# Recognition of an archaeal ribonuclease P protein by a minibinder

The target is ribonuclease P protein component 2 from an unclassified Candidatus Heimdallarchaeota archaeon, possibly a single domain of it. Ribonuclease P is the enzyme that trims the 5′ leader from precursor tRNA.

Target sequence: MMVTITRDRYVVISIITKEIGVNVQSIKTKVWHTYQKLYGISGSSSAGLYFEHFDENLQSGIIRCSHDSLPSLLTTLALITRVDDKDVLLYPSYVSGVINKAKKYLSKS

The site is a helical face and an adjoining strand. The binder is a three-helix protein of 67 residues.

Starting binder: SSERAELRKKRLEELLAKLKQLKTPEEKRAWAKQFMPDASDEELESIVDGWAENVAKVLKSGADADD

A model of the two together, with the target as the first chain:
């Protein structure tokens, strides 16, 4: 049986807003739905999106995706301008293929 | 609303303009290295090109992700 080698990418995002911090679950839902609207159910199924280490106090988190889906995820993040009627920017501050490096970057703030 | 759609379009146009300023492989790598230091040189260029292409497609299609 051939083992398929997948390359995961871990995108550290900063949730930038002028207002009181945005609910983390709402951010996750918005990213998922926006990605699906742009790339369809098939595209979203193959992206391997998974949301880790989101922290409402730090307004940050890590999104895992497949390597091939990374440009699509970055486009999705750029398109999102509001969550829960708050103006936001979802900024990709760091990308790594190694989860521990992304976690270390996240903890530096 | 129409106001949010215009804001999204403006942000995407600004991003695309920035990405298009990165014309040489060295410029693409230098910009992307700031937040993707672990990526190979080929990956850095490919990611920047892919991102710009996707942003341009969204702008041209008029696709509205509806916030």
């Amino acid at each position: 049986m051939m083992v398929t080698i997948t390359r995961d990418r871990y995108v550290v995002i900063s949730i930038i807003t002028k207002e009181i911090g945005v609910n983390v679950q709402s951010i996750k839902t918005k990213v998922w739905h926006t990605y699906q609207k742009l790339y369809g159910i098939s595209g979203s199924s193959s992206a391997g999106l998974y949301f880790e280490h989101f922290d409402e106090n730090l307004q940050s988190g890590i999104i895992r995706c497949s390597h091939d889906s990374l440009p699509s995820l970055l486009t999705t993040l750029a398109l999102i301008t509001r969550v829960d009627d708050k103006d936001v920017l979802l900024y990709p501050s760091y990308v790594s293929g190694v989860i521990n490096k992304a976690k270390k970057y996240l903890s530096k703030s | 609303s129409s106001e949010r759609a215009e804001l999204r379009k403006k942000r995407l146009e600004e991003l695309l303009a920035k990405l298009k300023q990165l014309k040489t492989p060295e410029e693409k790598r230098a910009w992307a290295k700031q937040f993707m230091p672990d990526a190979s040189d080929e990956e850095l260029e490919s990611i920047v090109d892919g991102w710009a292409e996707n942003v341009a497609k969204v702008l041209k299609s008029g696709a509205d992700a509806d916030d």

Binder helix 1 lies against target A78, L79 and T81, and helix 3 against target L38, L70, P71, L74 and T75. The end of helix 2 and the following loop meet the target strand from S93 to S96.

All structures and outcomes here come from computation, and none from experiment. Each design is compared with the incumbent, the best design up to that point, initially the starting binder. Replacements always refer to the binder.

## 1. L12A, Q34M and M36Q

This design ranks worse, and no reliable pose emerges. In the incumbent, L12 of helix 1 rests on target A78 and L79, and loop residue M36 on target V95; Q34 has no steady partner. Alanine shortens one nonpolar side chain and glutamine makes the other polar, so weaker hydrophobic contact is a plausible cause.

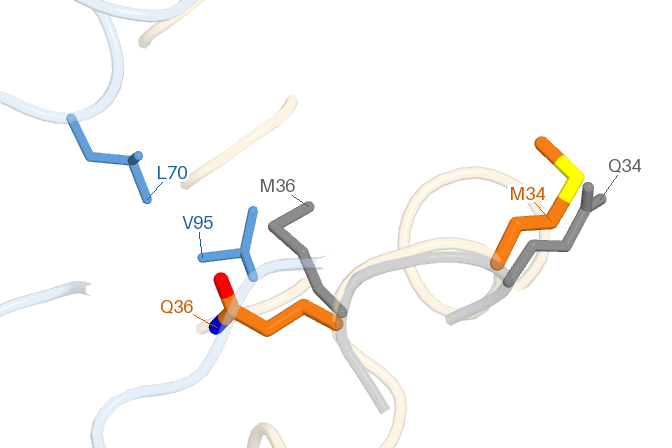
M36Q and Q34M near target L70 and V95, with old side chains gray, new ones orange and target residues blue. Each close-up shows one of several predicted models, with close polar atoms joined by dashes; the description keeps to bonds found in a majority of the models.

## 2. L7D and N54P

The pair ranks worse, leaving the binder's position uncertain. N54, in helix 3, donates a hydrogen bond to the backbone of target P71 and touches target T75. Proline cannot donate that bond and tends to distort helices. L7 only grazes target T81, though a charge there may also contribute.

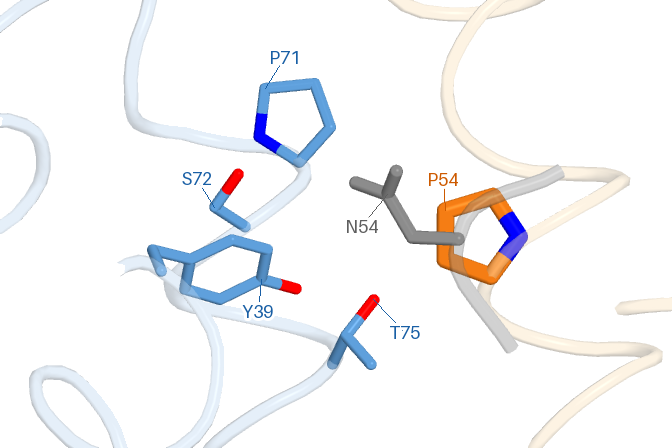
N54P with target Y39, P71, S72 and T75.

## 3. R11K, L15F and G50A

These replacements rank worse, with no dependable model of the complex. R11 leans on target T81, and lysine keeps its charge but not its flat guanidinium group. L15 and G50 just reach target A78 and P71, respectively, so enlarging them might crowd the interface.

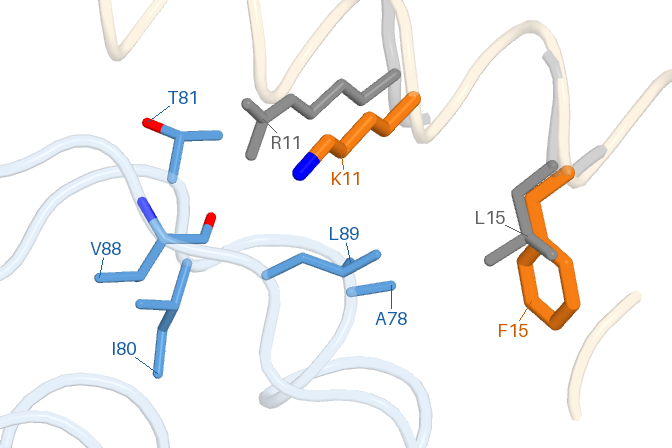
R11K and L15F, laid onto the earlier pose, with target A78, I80, T81, V88 and L89.

## 4. R8E, R11Q and E43Q

The result ranks far worse, and its binding mode is unresolved. In the incumbent, R8 lies across target L79 and T81, R11 adjoins target T81, and E43 of helix 3 forms salt bridges with target R7 and R9. The replacements shorten both arginines and neutralize the glutamate, and any of these changes could matter.

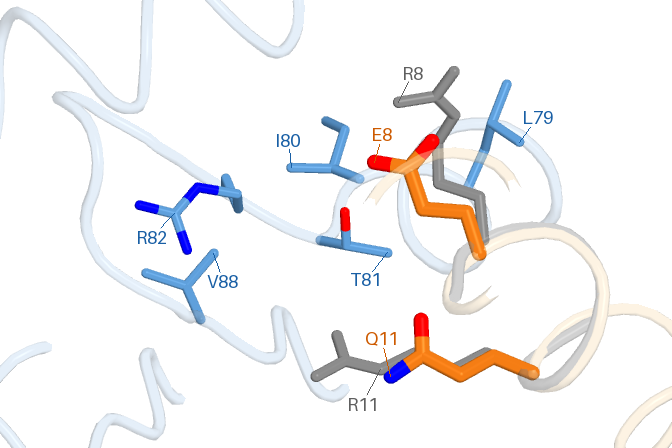
R8E and R11Q, laid onto the earlier pose, with target L79, I80, T81, R82 and V88.

## 5. R8H and N54Q

This design ranks far better and becomes the incumbent. H8 keeps the arginine's contact with target L79 and T81 and adds a hydrogen bond to T81. Q54 gives up the bond to the backbone of target P71, but hydrogen-bonds to target Y39 and nestles among Y39, P71 and T75. Its extra methylene probably supplies the necessary reach.

Elsewhere, binder I47 gains contact with target P71 and L74, and binder D64 pairs with target K37, while binder F35 and D38 lose their respective contacts with target S93 and Y94. Neither replacement can be credited alone.

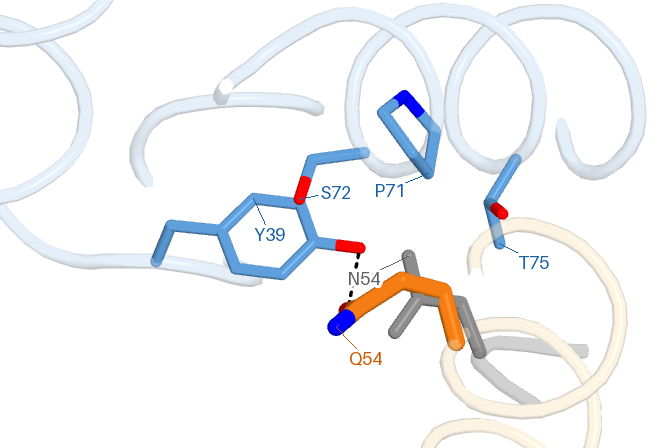
N54Q with target Y39, P71, S72 and T75.

## 6. R11K and M36R

Together these rank far worse and yield no credible pose. In the incumbent, R11 hydrogen-bonds to the backbone of target A78 and I80, a bridging arrangement that suits guanidinium better than lysine's single amino group. M36R puts a charge where methionine covered nonpolar target V95. Both are plausible liabilities.

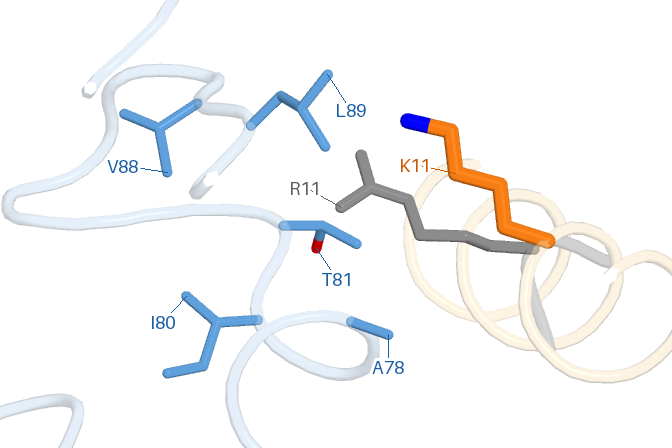
R11K, laid onto the earlier pose, with target A78, I80, T81, V88 and L89.

## 7. L12M, D38Y and A63L

The design ranks far worse and cannot be placed with confidence. Loop residue D38 hydrogen-bonds to target S96 and forms a salt bridge with target K101, which neutral tyrosine cannot reproduce. Methionine changes the shape presented to target A78 and L79, and leucine adds bulk where A63 only brushes target L38 and L79.

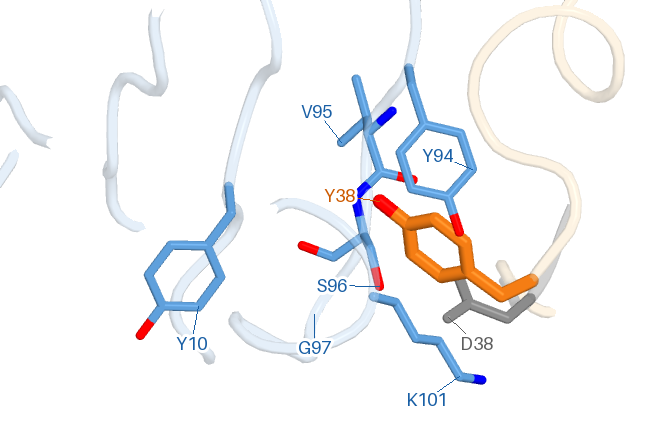
D38Y, laid onto the earlier pose, with target Y94, V95, S96 and K101.

## 8. L12F, F35Y and V55T

This combination also ranks far worse, without a trustworthy pose. F35, in helix 2, lies against target V95 and shares a backbone hydrogen bond with it, while V55 of helix 3 touches target T75. Both replacements introduce hydroxyls, which are costly to bury unpaired. Phenylalanine at 12 may also fit target A78 and L79 less well than leucine.

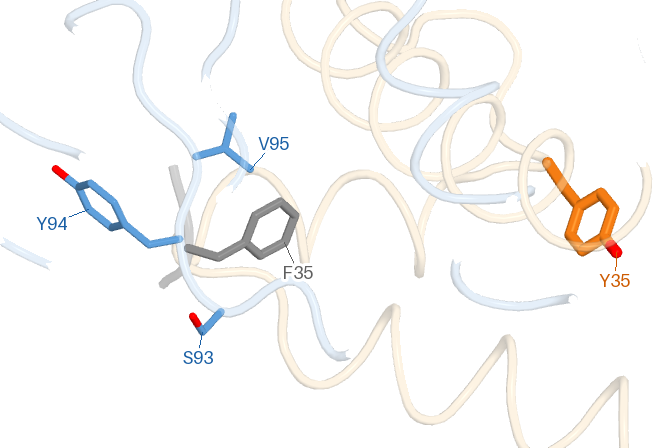
F35Y, laid onto the earlier pose, with target S93, Y94 and V95.

## 9. I47V, V55A and A63R

The design ranks far worse, and the binder shifts on the target. I47 had covered target L70, P71 and L74, and V55 had met target T75. Neither smaller replacement holds a steady contact, nor does R63. Helix 1 also loses its contacts from H8 to target T81 and from L12 to target A78. Trimming the nonpolar face of helix 3 may unseat the whole binder.

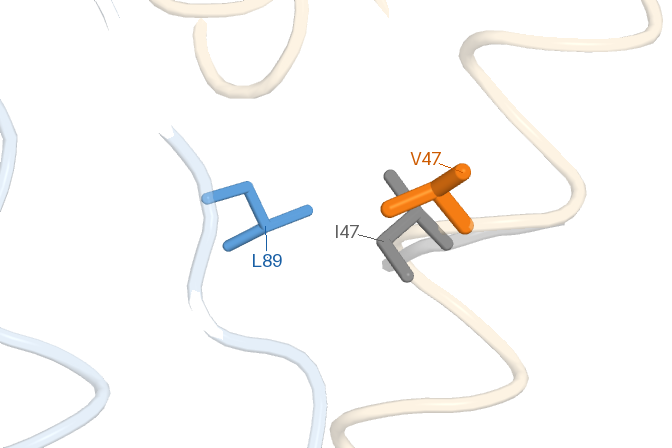
I47V with target L89, the old binder laid onto the new pose.

## 10. R4Y, D38S and D67I

These rank far worse, and the prediction offers no firm pose. R4Y removes a positive charge from beside target R82, which should ease repulsion, and terminal D67 has no steady partner to lose. D38S is therefore the likeliest suspect, since serine, like tyrosine, cannot form the salt bridge with target K101.

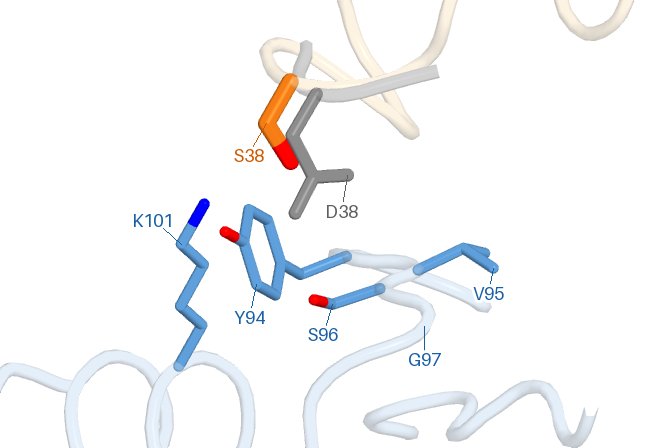
D38S with target Y94, V95, S96, G97 and K101.

## 11. E43L, V58A and D64A

Again the design ranks far worse, with its placement in doubt. E43 pairs with target R7 and R9 and touches target H67, while D64 in the tail pairs with target K37. Both charges disappear. Alanine also shrinks V58 of helix 3, which sits among target L38, T75 and L79. Electrostatic and packing losses cannot be separated here.

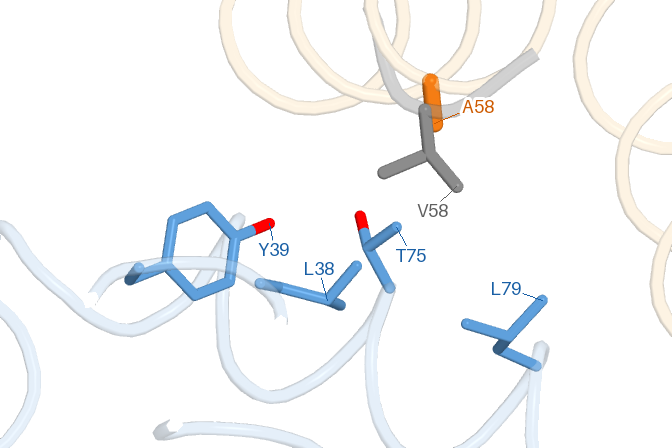
V58A, laid onto the earlier pose, with target L38, Y39, T75 and L79.

## 12. H8R, L44Q and K60A

This design ranks better and takes over as the incumbent. The restored R8 lies on target L79 and T81 without histidine's hydrogen bond. Positions 44 and 60, in helix 3, have no steady target contact before or after.

Binder Q54 gains a hydrogen bond to target S72, and binder D66 engages target K30 and K37. Binder L7 leaves target T81, E43 loses target R7, and Q54 no longer rests against target Y39. These exchanges do not clearly explain the improvement. Because histidine proves dispensable, however, the retained N54Q seems the likelier source of the gain in design 5.

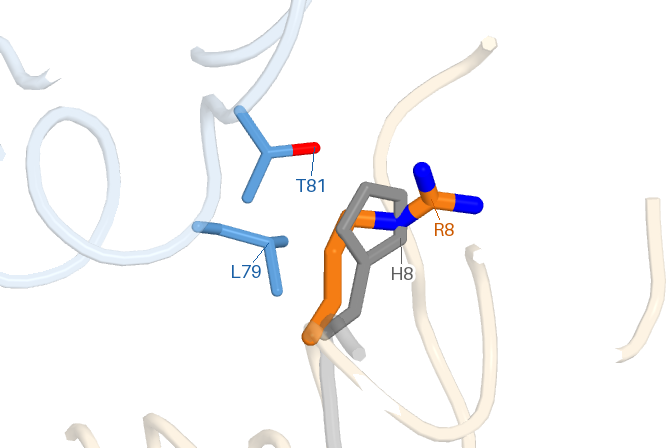
H8R with target L79 and T81.

## 13. R8H and E42V

The pair ranks far worse, and the pose moves. H8 finds no steady partner where arginine met target L79 and T81. Binder R11, Q54 and D66 lose their hydrogen bonds to target A78, S72 and K30, respectively. Position 42 makes no steady contact in either form. Histidine was accommodated in design 5, so the cause may be E42V or the changed background; the contacts do not settle it.

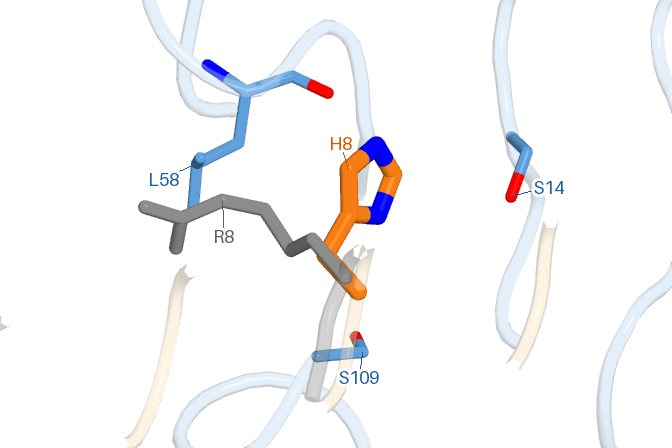
R8H with target S14, L58 and S109, the old binder laid onto the new pose.

## 14. V58T and A63V

This design ranks worse. V58 sat firmly against target L38 and T75, whereas T58 only skims target L38, Y39 and T75, and binder V55 also loses T75. V63 gains contact with target L38, and binder R4 and E43 gain salt bridges to target D87 and R7, yet these do not compensate. Threonine is about the size of valine, so its polarity may be what loosens this patch.

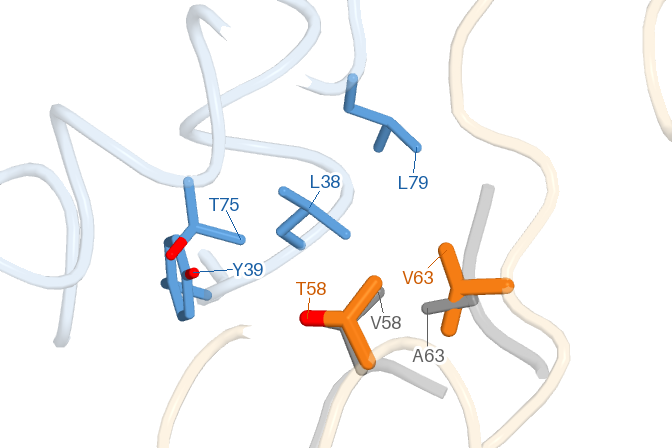
V58T and A63V with target L38, Y39, T75 and L79.

## 15. R8Y and L12K

These replacements rank far worse, and no convincing pose remains. Tyrosine substitutes a rigid ring for the flexible arginine over target L79 and T81. Lysine brings a charge to the nonpolar contact with target A78 and L79, probably the harder change to accommodate.

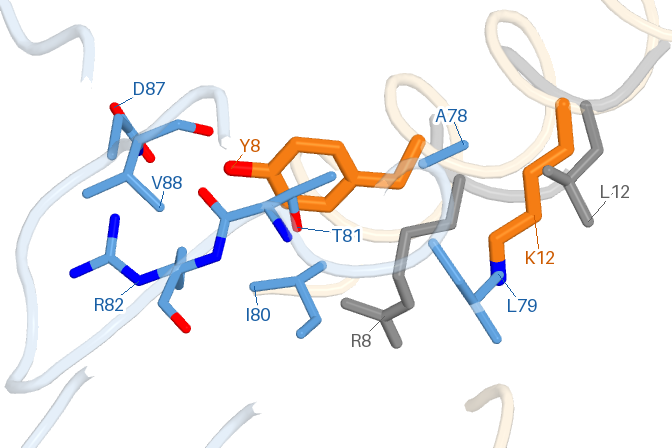
R8Y and L12K, laid onto the earlier pose, with target A78, L79, I80, T81 and R82.

## 16. K33R, A63I and D67Q

The design ranks worse. Position 33 has no steady target contact with either side chain. I63 presses against target K37 and L38, more contact than alanine made, but the tail rearranges. The backbone hydrogen bond of position 67 moves from target K30 to K37, binder A65 also bonds to K37, and binder D66 loses both lysines. The added packing may come at the expense of the tail's charge pairing.

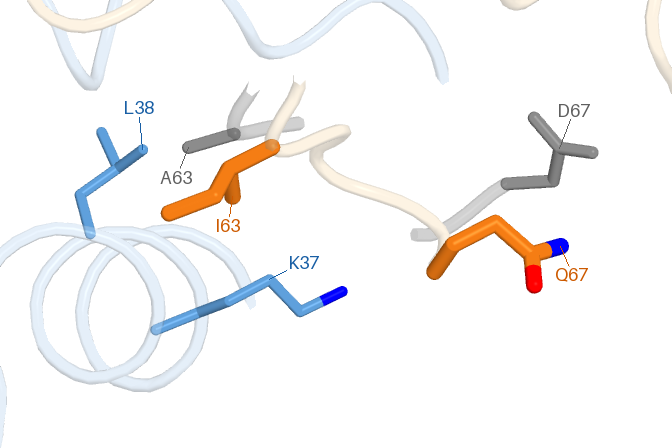
A63I and D67Q with target K37 and L38.

## The final design

Design 12 is the best overall and ranks far better than the start, with a confidently predicted interface. It carries L44Q, N54Q and K60A, position 8 having returned to arginine.

Final binder: SSERAELRKKRLEELLAKLKQLKTPEEKRAWAKQFMPDASDEEQESIVDGWAEQVAKVLASGADADD

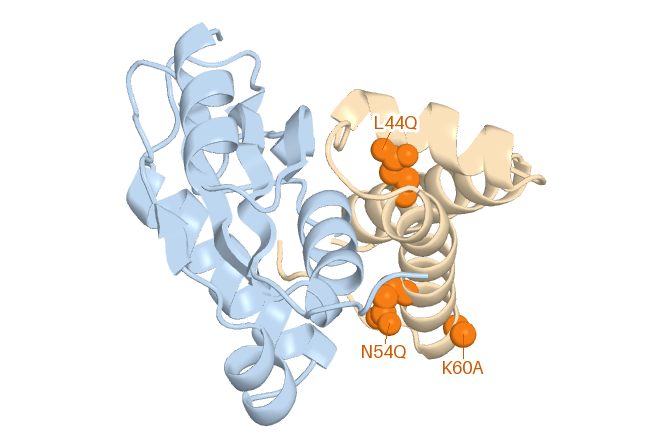
The final complex, with the target pale blue, the binder pale orange and side chains that differ from the start as orange spheres.

## What the target wants

Because replacements always came in groups, preferences at individual positions are inferences.

On the target's helical face, the predictions favor well-fitted nonpolar side chains: binder L12 against A78 and L79, I47 against L70, P71 and L74, W51 (never varied) against L74 and T75, and V55 and V58 around T75. At the strand, they favor binder F35 and M36 against target V95.

Around this core, they favor polar groups with the right reach: binder Q54 for target Y39 and S72, R11 for the backbone of target A78 and I80, and R8 across target L79 and T81. Acidic residues complement the target's basic rim, with binder D38 at K101, E43 at R9, and the aspartate-rich tail near K30 and K37.

The changes to avoid, by these predictions, are shrinking the nonpolar contacts or making them polar, replacing L12 or R11 even with similar residues, removing the paired acids, putting proline at 54, and enlarging A63, where extra contact never accompanies a better rank.